Scientist: The target is a DUF370 domain-containing protein from Bacillota: MFLHLGGDVIIPKEQVIAIIDMQSAKKAENNKEFIDQAENEELIFEITKKSKAKSFIVTSNNVFFSPISSLTLKKRSEENLGIE

The starting design is a 66-residue minibinder: MREIKEFLKNFLISLGKDPSIVSIVNPGAPEEGPIARVMKEVLKLIYTKSPKEIERLAEELVSQIN

Co-folded model of the target and the binder:
């Protein structure tokens, strides 16, 4: 079974460790610390610009910044909610 | 590389202060990358350790990423 993270990015659900709400995380750390950087291209995959990301997804191999909210992705991962 | 370690450290500190920002999907997922390893270690302890202890753990674990 797969989880769609946005754009053309689809990940096996078994590889998804955690989904983080970027808006809530903003309260604990300043948004400016998420400045775009070329150095993170191997470990962090930006489906969207960091400034537009709504969620931060940790998988077995890398991390994604996604334009889809953490609530929506959590519901997709549960499948039984029928929200999609 | 140094900037990704700082980002991860700050995120883990924030997670220790407010665990509700994370939704755990599959805690048994394979640990293929260094970020996955660090995240799984922190998630094991996030509900049992104080934010200060999580901060110390985060600094230690992130420092091991090459």
């Amino acid at each position: 079974m797969f989880l769609h993270l946005g754009g053309d990015v689809i990940i096996p659900k078994e590889q998804v460790i955690a989904i983080i709400d970027m808006q809530s995380a903003k309260k604990a750390e300043n948004n400016k610390e998420f400045i775009d950087q070329a150095e993170n291209e191997e470990l962090i995959f930006e489906i969207t610009k960091k400034s537009k990301a709504k969620s931060f997804i940790v998988t077995s191999n890398n991390v994604f910044f996604s334009p889809i909210s953490s609530l929506t992705l959590k519901k997709r991962s549960e499948e039984n909610l029928g929200i999609e | 590389m140094r900037e990704i370690k700082e980002f991860l450290k700050n995120f883990l500190i924030s997670l220790g202060k407010d665990p509700s920002i994370v939704s755990i999907v599959n805690p048994g997922a394979p640990e293929e990358g260094p970020i996955a390893r660090v995240m799984k270690e922190v998630l094991k302890l996030i509900y049992t350790k104080s934010p200060k202890e999580i901060e110390r753990l985060a600094e230690e674990l992130v420092s091991q990423i090459n």

Where does it sit?

Colleague: Every structure and outcome here is predicted, and none is measured. The binder's first helix lies against target I20, F34 and F56. Its residues 21 to 26 pair backbones with the target from V16 to D21, and its second helix begins beside target L43 and S60. We'll call the best design so far the reference.

Scientist: Which better describes F7W+F11Y: a stronger binder than the start, or a weaker one?

Colleague: Much weaker, by prediction. Binder F7 and F11 fit against a hydrophobic patch including target I20, F34 and F56. Larger, more polar rings may fit poorly, but the variant cannot be placed reliably.

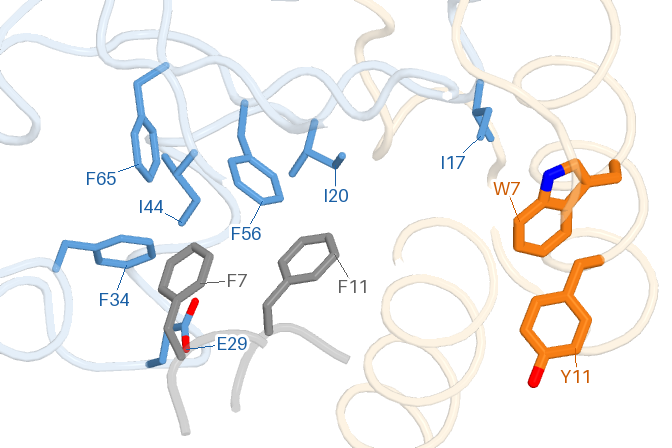
F7W+F11Y laid onto the earlier pose near target I20, F34 and F56, with old side chains gray, new ones orange and target residues blue. These views use one predicted model apiece and draw its polar contacts as dashes; a bond that most other predictions lack is treated as absent in the text.

Scientist: Is M1S+E3K likely to strengthen binding?

Colleague: No, it is predicted to be neutral. Binder E3 sits near the like-charged target E39. Lysine should relieve that repulsion, but only grazes target Q37, and binder position 1 stays marginal. The start remains the reference.

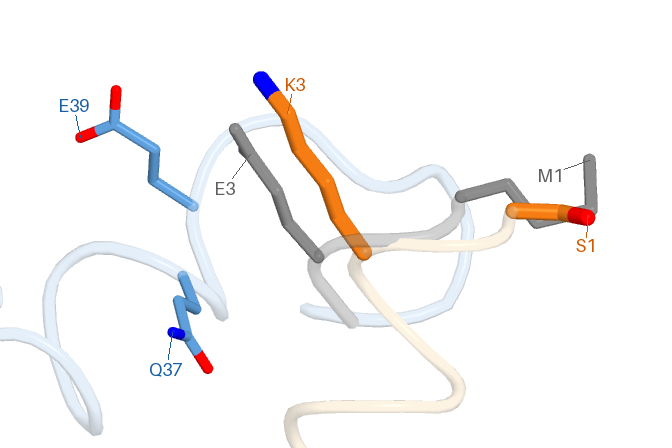
M1S+E3K with target Q37 and E39.

Scientist: Verdict on F7M+I24L?

Colleague: Neutral in the predictions, so neither is kept. Methionine retains target F34 and trades I44, F56 and F65 for E33 and Q37, suggesting the ring is dispensable. Either side chain at binder position 24 just brushes target I17 and A18.

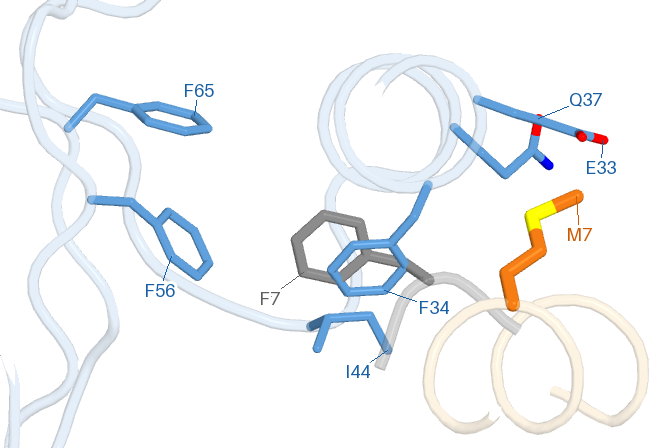
F7M with target E33, F34, Q37 and F56.

Scientist: Before I order N26F+E32L, does it hurt binding?

Colleague: Yes, predicted binding suffers. Binder N26 hydrogen-bonds through its side chain to the backbone of target E14, which phenylalanine cannot do. Binder E32 holds target S60 backbone to backbone. With the new pose uncertain, the lost amide is only a suspect.

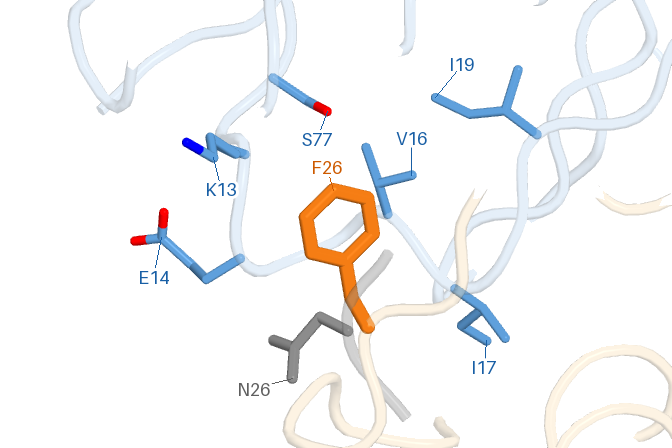
N26F with target E14, V16 and I17.

Scientist: Would M1H+N26Y bind more weakly than the reference, or more strongly?

Colleague: Far more weakly, the predictions say, with no dependable pose. Binder M1 hardly meets the target, so suspicion again falls on replacing the loop's small amide with a ring.

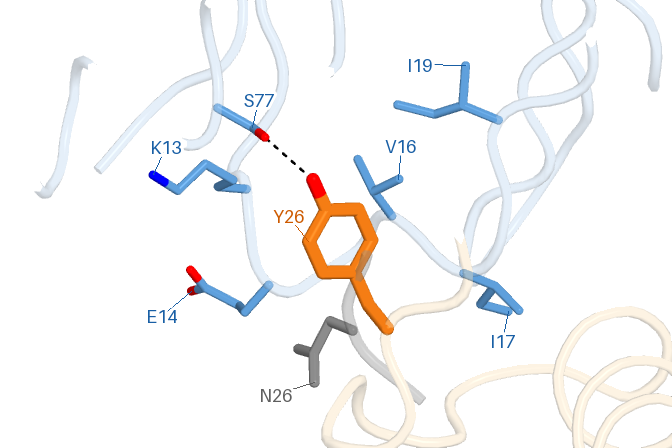
N26Y with target E14, V16 and I17.

Scientist: Which describes I21F+A36G: stronger or weaker?

Colleague: Much weaker, as modelled. Binder I21 nestles against target I20, S24 and A25, and A36 touches target S60. A ring might crowd the first site and glycine might loosen the second helix, though no trustworthy pose shows either.

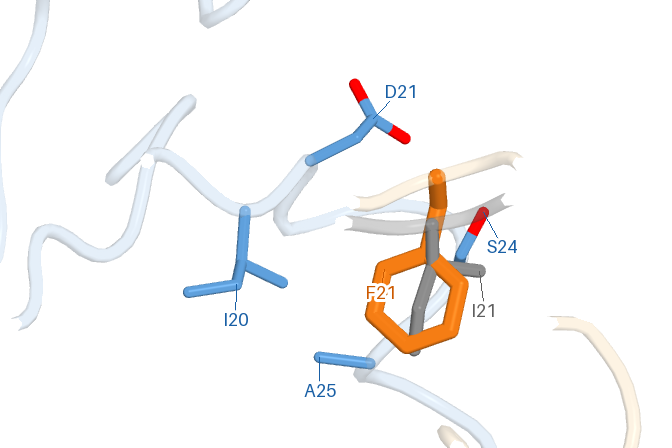
I21F with target I20, D21, S24 and A25.

Scientist: Is F7A+A36F likely to strengthen binding?

Colleague: Yes, a large gain is predicted, and this becomes the reference. Binder F36 reaches beyond target S60 to L43, N61 and N62, plausibly burying more surface. A7 sits against target E33, F34 and Q37, while binder I4 gains target Q37 and E41 and binder L8 gains F34. The smaller residue may let the first helix settle differently, but the swaps' contributions can't be separated.

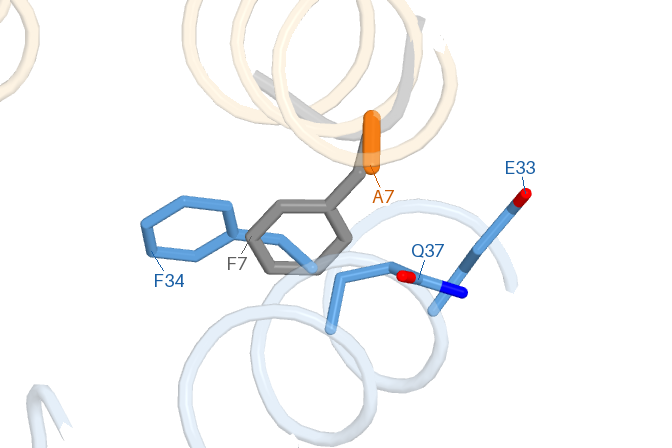
F7A with target E33, F34 and Q37, the old binder laid onto the new pose.

Scientist: Verdict on E3K+S14N?

Colleague: Beneficial by prediction, and both carry forward. Binder K3 now rests on target Q37, and N14 hydrogen-bonds to target N31 as serine did. E3K was part of a neutral variant earlier, so either its new setting matters or the longer amide suits N31 better.

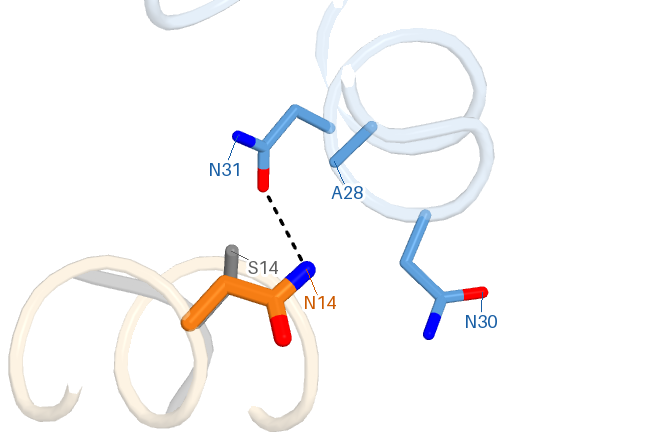
S14N with target A28, N30 and N31.

Scientist: Before A7Y+N26L goes on the order sheet, does it hurt binding?

Colleague: Yes, predicted binding suffers badly. Leucine meets target V16 but cannot supply the side-chain bond to E14. Tyrosine touches the same target residues as alanine, while binder K3 loses Q37. Either the missing bond or the added bulk could be responsible.

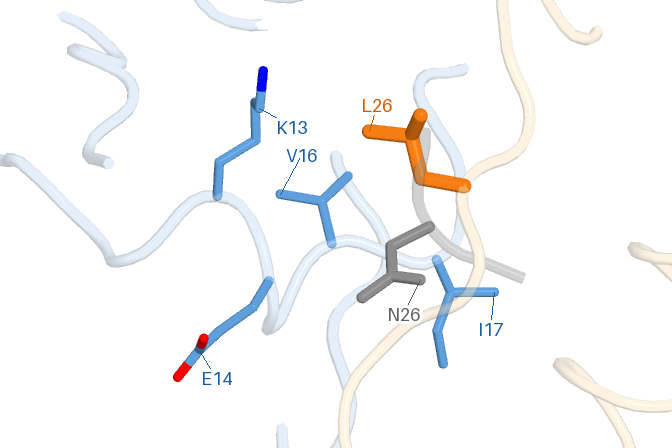
N26L with target E14, V16 and I17.

Scientist: Would I4L+E31P bind more weakly or more strongly?

Colleague: More strongly, as computed, making it the reference. Binder L4 keeps target Q37 and E41 and adds F34, and the backbone of binder M1 gains a hydrogen bond to E41. P31, like the glutamate before it, only skims target S60, though it may stiffen the binder's loop.

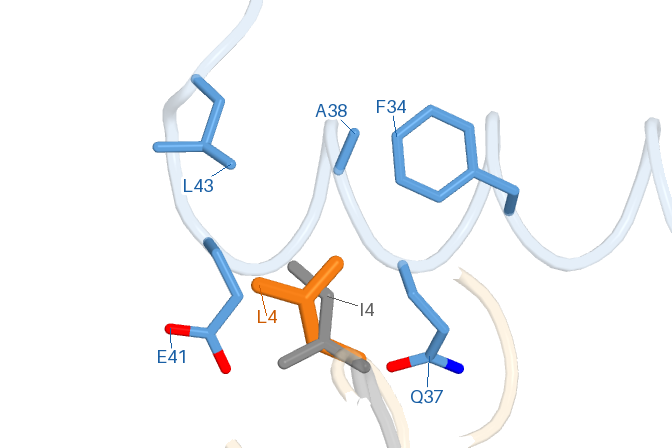
I4L with target F34, Q37 and E41.

Scientist: Is A7Y+F36Q a stronger binder than the reference, or a weaker one?

Colleague: A much weaker one, by prediction. Glutamine hydrogen-bonds to the backbone of target N61 but gives up target L43 and N62, suggesting a polar bond cannot replace the ring's coverage. Y7 again coincides with binder K3 leaving Q37 and may share the blame.

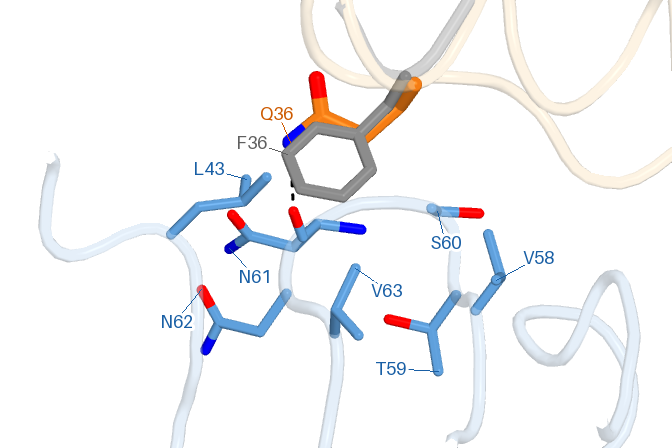
F36Q with target L43, S60, N61 and N62.

Scientist: Is M1Y+E32N likely to strengthen binding?

Colleague: No, it is expected to weaken it greatly. Both positions keep their backbone bonds, Y1 adds packing against target E41, and N32 adds a hydrogen bond to target N61. The contacts don't explain this loss.

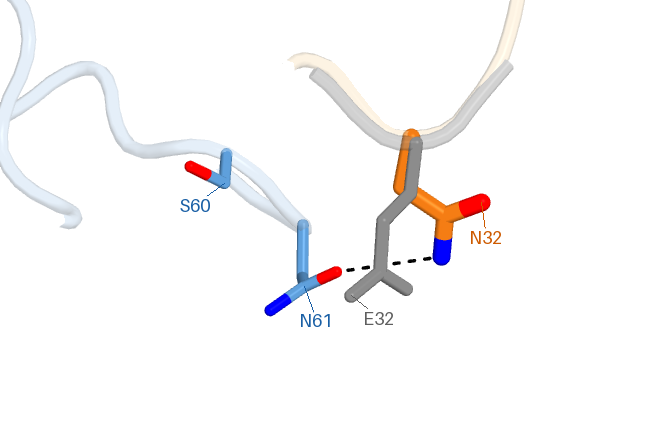
E32N with target S60 and N61.

Scientist: Verdict on L4R+F11I?

Colleague: Strongly detrimental in the predictions. Arginine finds no lasting contact where leucine met target F34, Q37 and E41. Binder F11 spans target I20, N31, F34 and F56, whereas isoleucine reaches only F34. Both swaps appear to strip away hydrophobic packing.

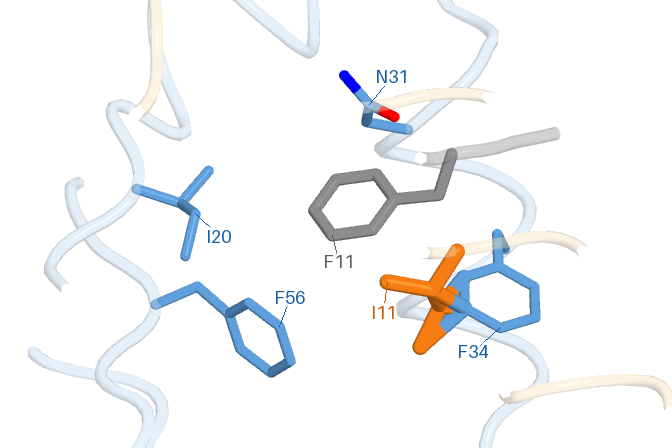
F11I with target I20, N31, F34 and F56.

Scientist: Before I order N26W+A29N, does it hurt binding?

Colleague: Yes, modelled binding drops sharply. Tryptophan lies against target K13, V16 and S77 but loses the bond to E14. Binder position 29 moves from target Q15 to E14, and binder V25 loses its backbone bond to target I17. The new contacts seem to come at the cost of distorted pairing.

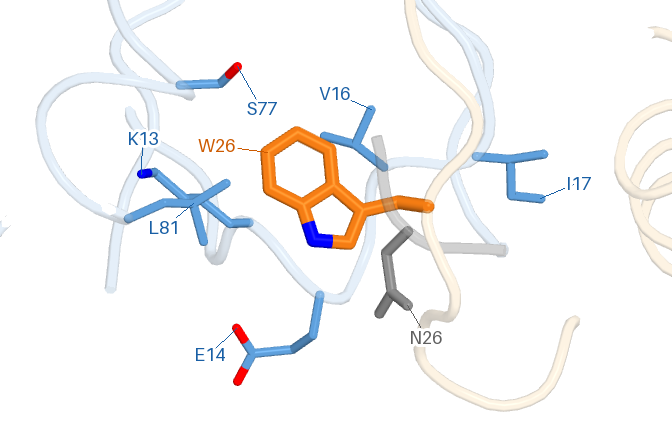
N26W with target K13, E14, V16 and S77.

Scientist: Would F11W+K40Y bind more weakly or more strongly?

Colleague: More weakly, by prediction. W11 keeps phenylalanine's partners and hydrogen-bonds to target N31, while binder N14 loses its own bond there, so the two may compete. Y40 rests on target I17 just as lysine did.

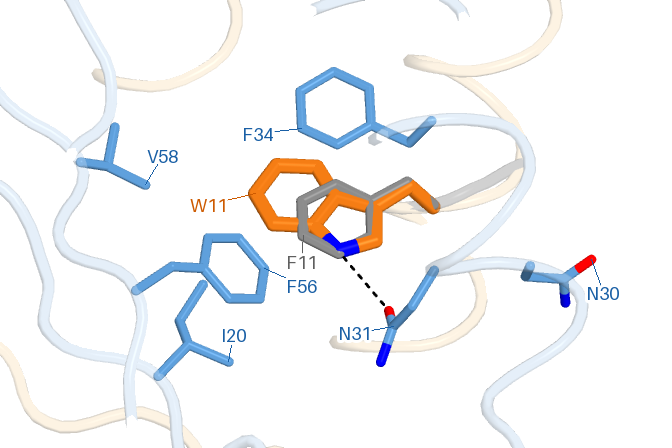
F11W with target I20, N31, F34 and F56.

Scientist: Which describes A29F+L43Y: stronger or weaker?

Colleague: Far weaker, as computed. Binder A29 touches target Q15, and binder L43 meets target I17 and V58. These spots may lack room for rings, but the variant's placement is too uncertain to tell.

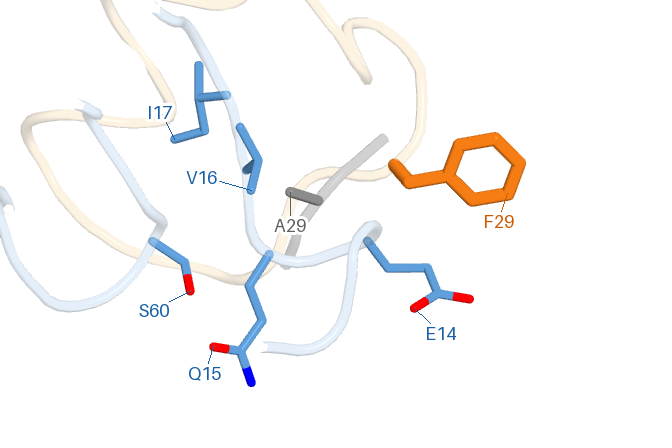
A29F with target E14, Q15 and S60.

Scientist: Is L4V+N14R likely to strengthen binding?

Colleague: No, a large loss is predicted. The shorter valine misses target F34, and binder M1 loses its bond to E41. Arginine exchanges target N31 for a bond to the N30 backbone and a salt bridge with E33, which apparently doesn't compensate.

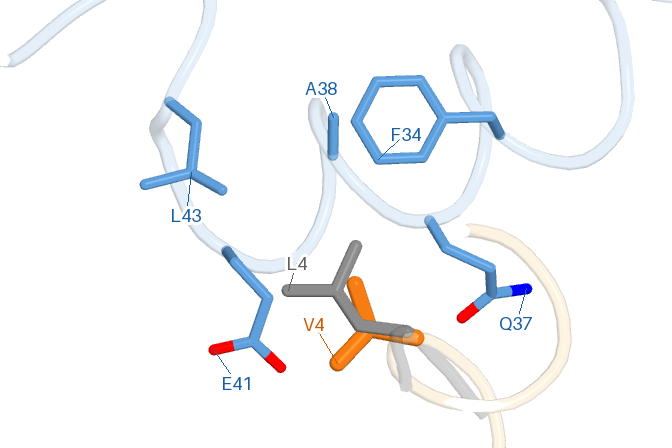
L4V with target F34, Q37 and E41.

Scientist: Verdict on L4I+V25Y?

Colleague: Strongly detrimental, as modelled. Isoleucine also misses target F34. Binder V25 fits against target V16, I19 and S77 and bonds to the I17 backbone, whereas tyrosine merely leans on I17, suggesting its bulk disrupts the pairing.

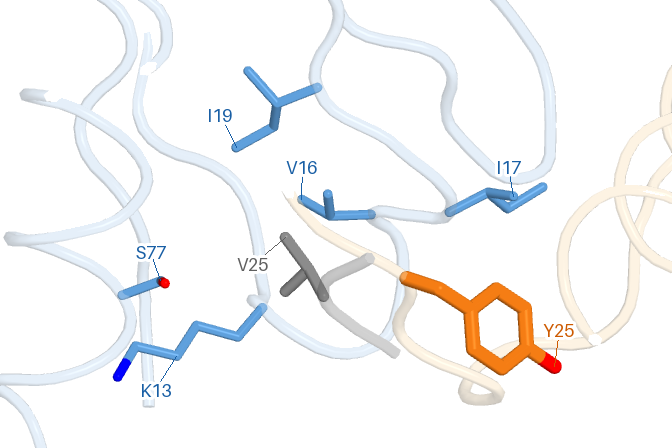
V25Y with target V16, I17, I19 and S77.

Scientist: Which design is best overall?

Colleague: The one carrying E3K+I4L+F7A+S14N+E31P+A36F, predicted to bind far better than the start: MRKLKEALKNFLINLGKDPSIVSIVNPGAPPEGPIFRVMKEVLKLIYTKSPKEIERLAEELVSQIN

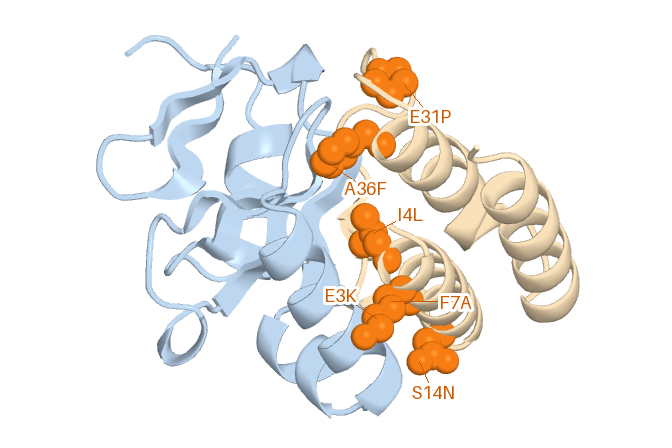
The final complex, with the target pale blue, the binder pale orange and side chains that differ from the start as orange spheres.

Scientist: So what does this target want from a binder?

Colleague: The swaps come in pairs, so individual preferences are inferences. On the binder's first helix, the predictions favor leucine at 4, alanine at 7 and phenylalanine at 11 around target F34, with asparagine at 14 bonding to target N31. Along the paired stretch, they favor compact hydrophobic side chains at 21 and 25, and asparagine at 26 for the backbone of target E14. On the second helix, they favor phenylalanine at 36 against target L43 and the S60 loop, with leucine retained at 43.

They disfavor rings at binder positions 21, 25, 26 and 29, tyrosine at 7, and losing hydrophobic reach at 4, 11 or 36. An extra hydrogen bond or salt bridge is no reason to give up that packing.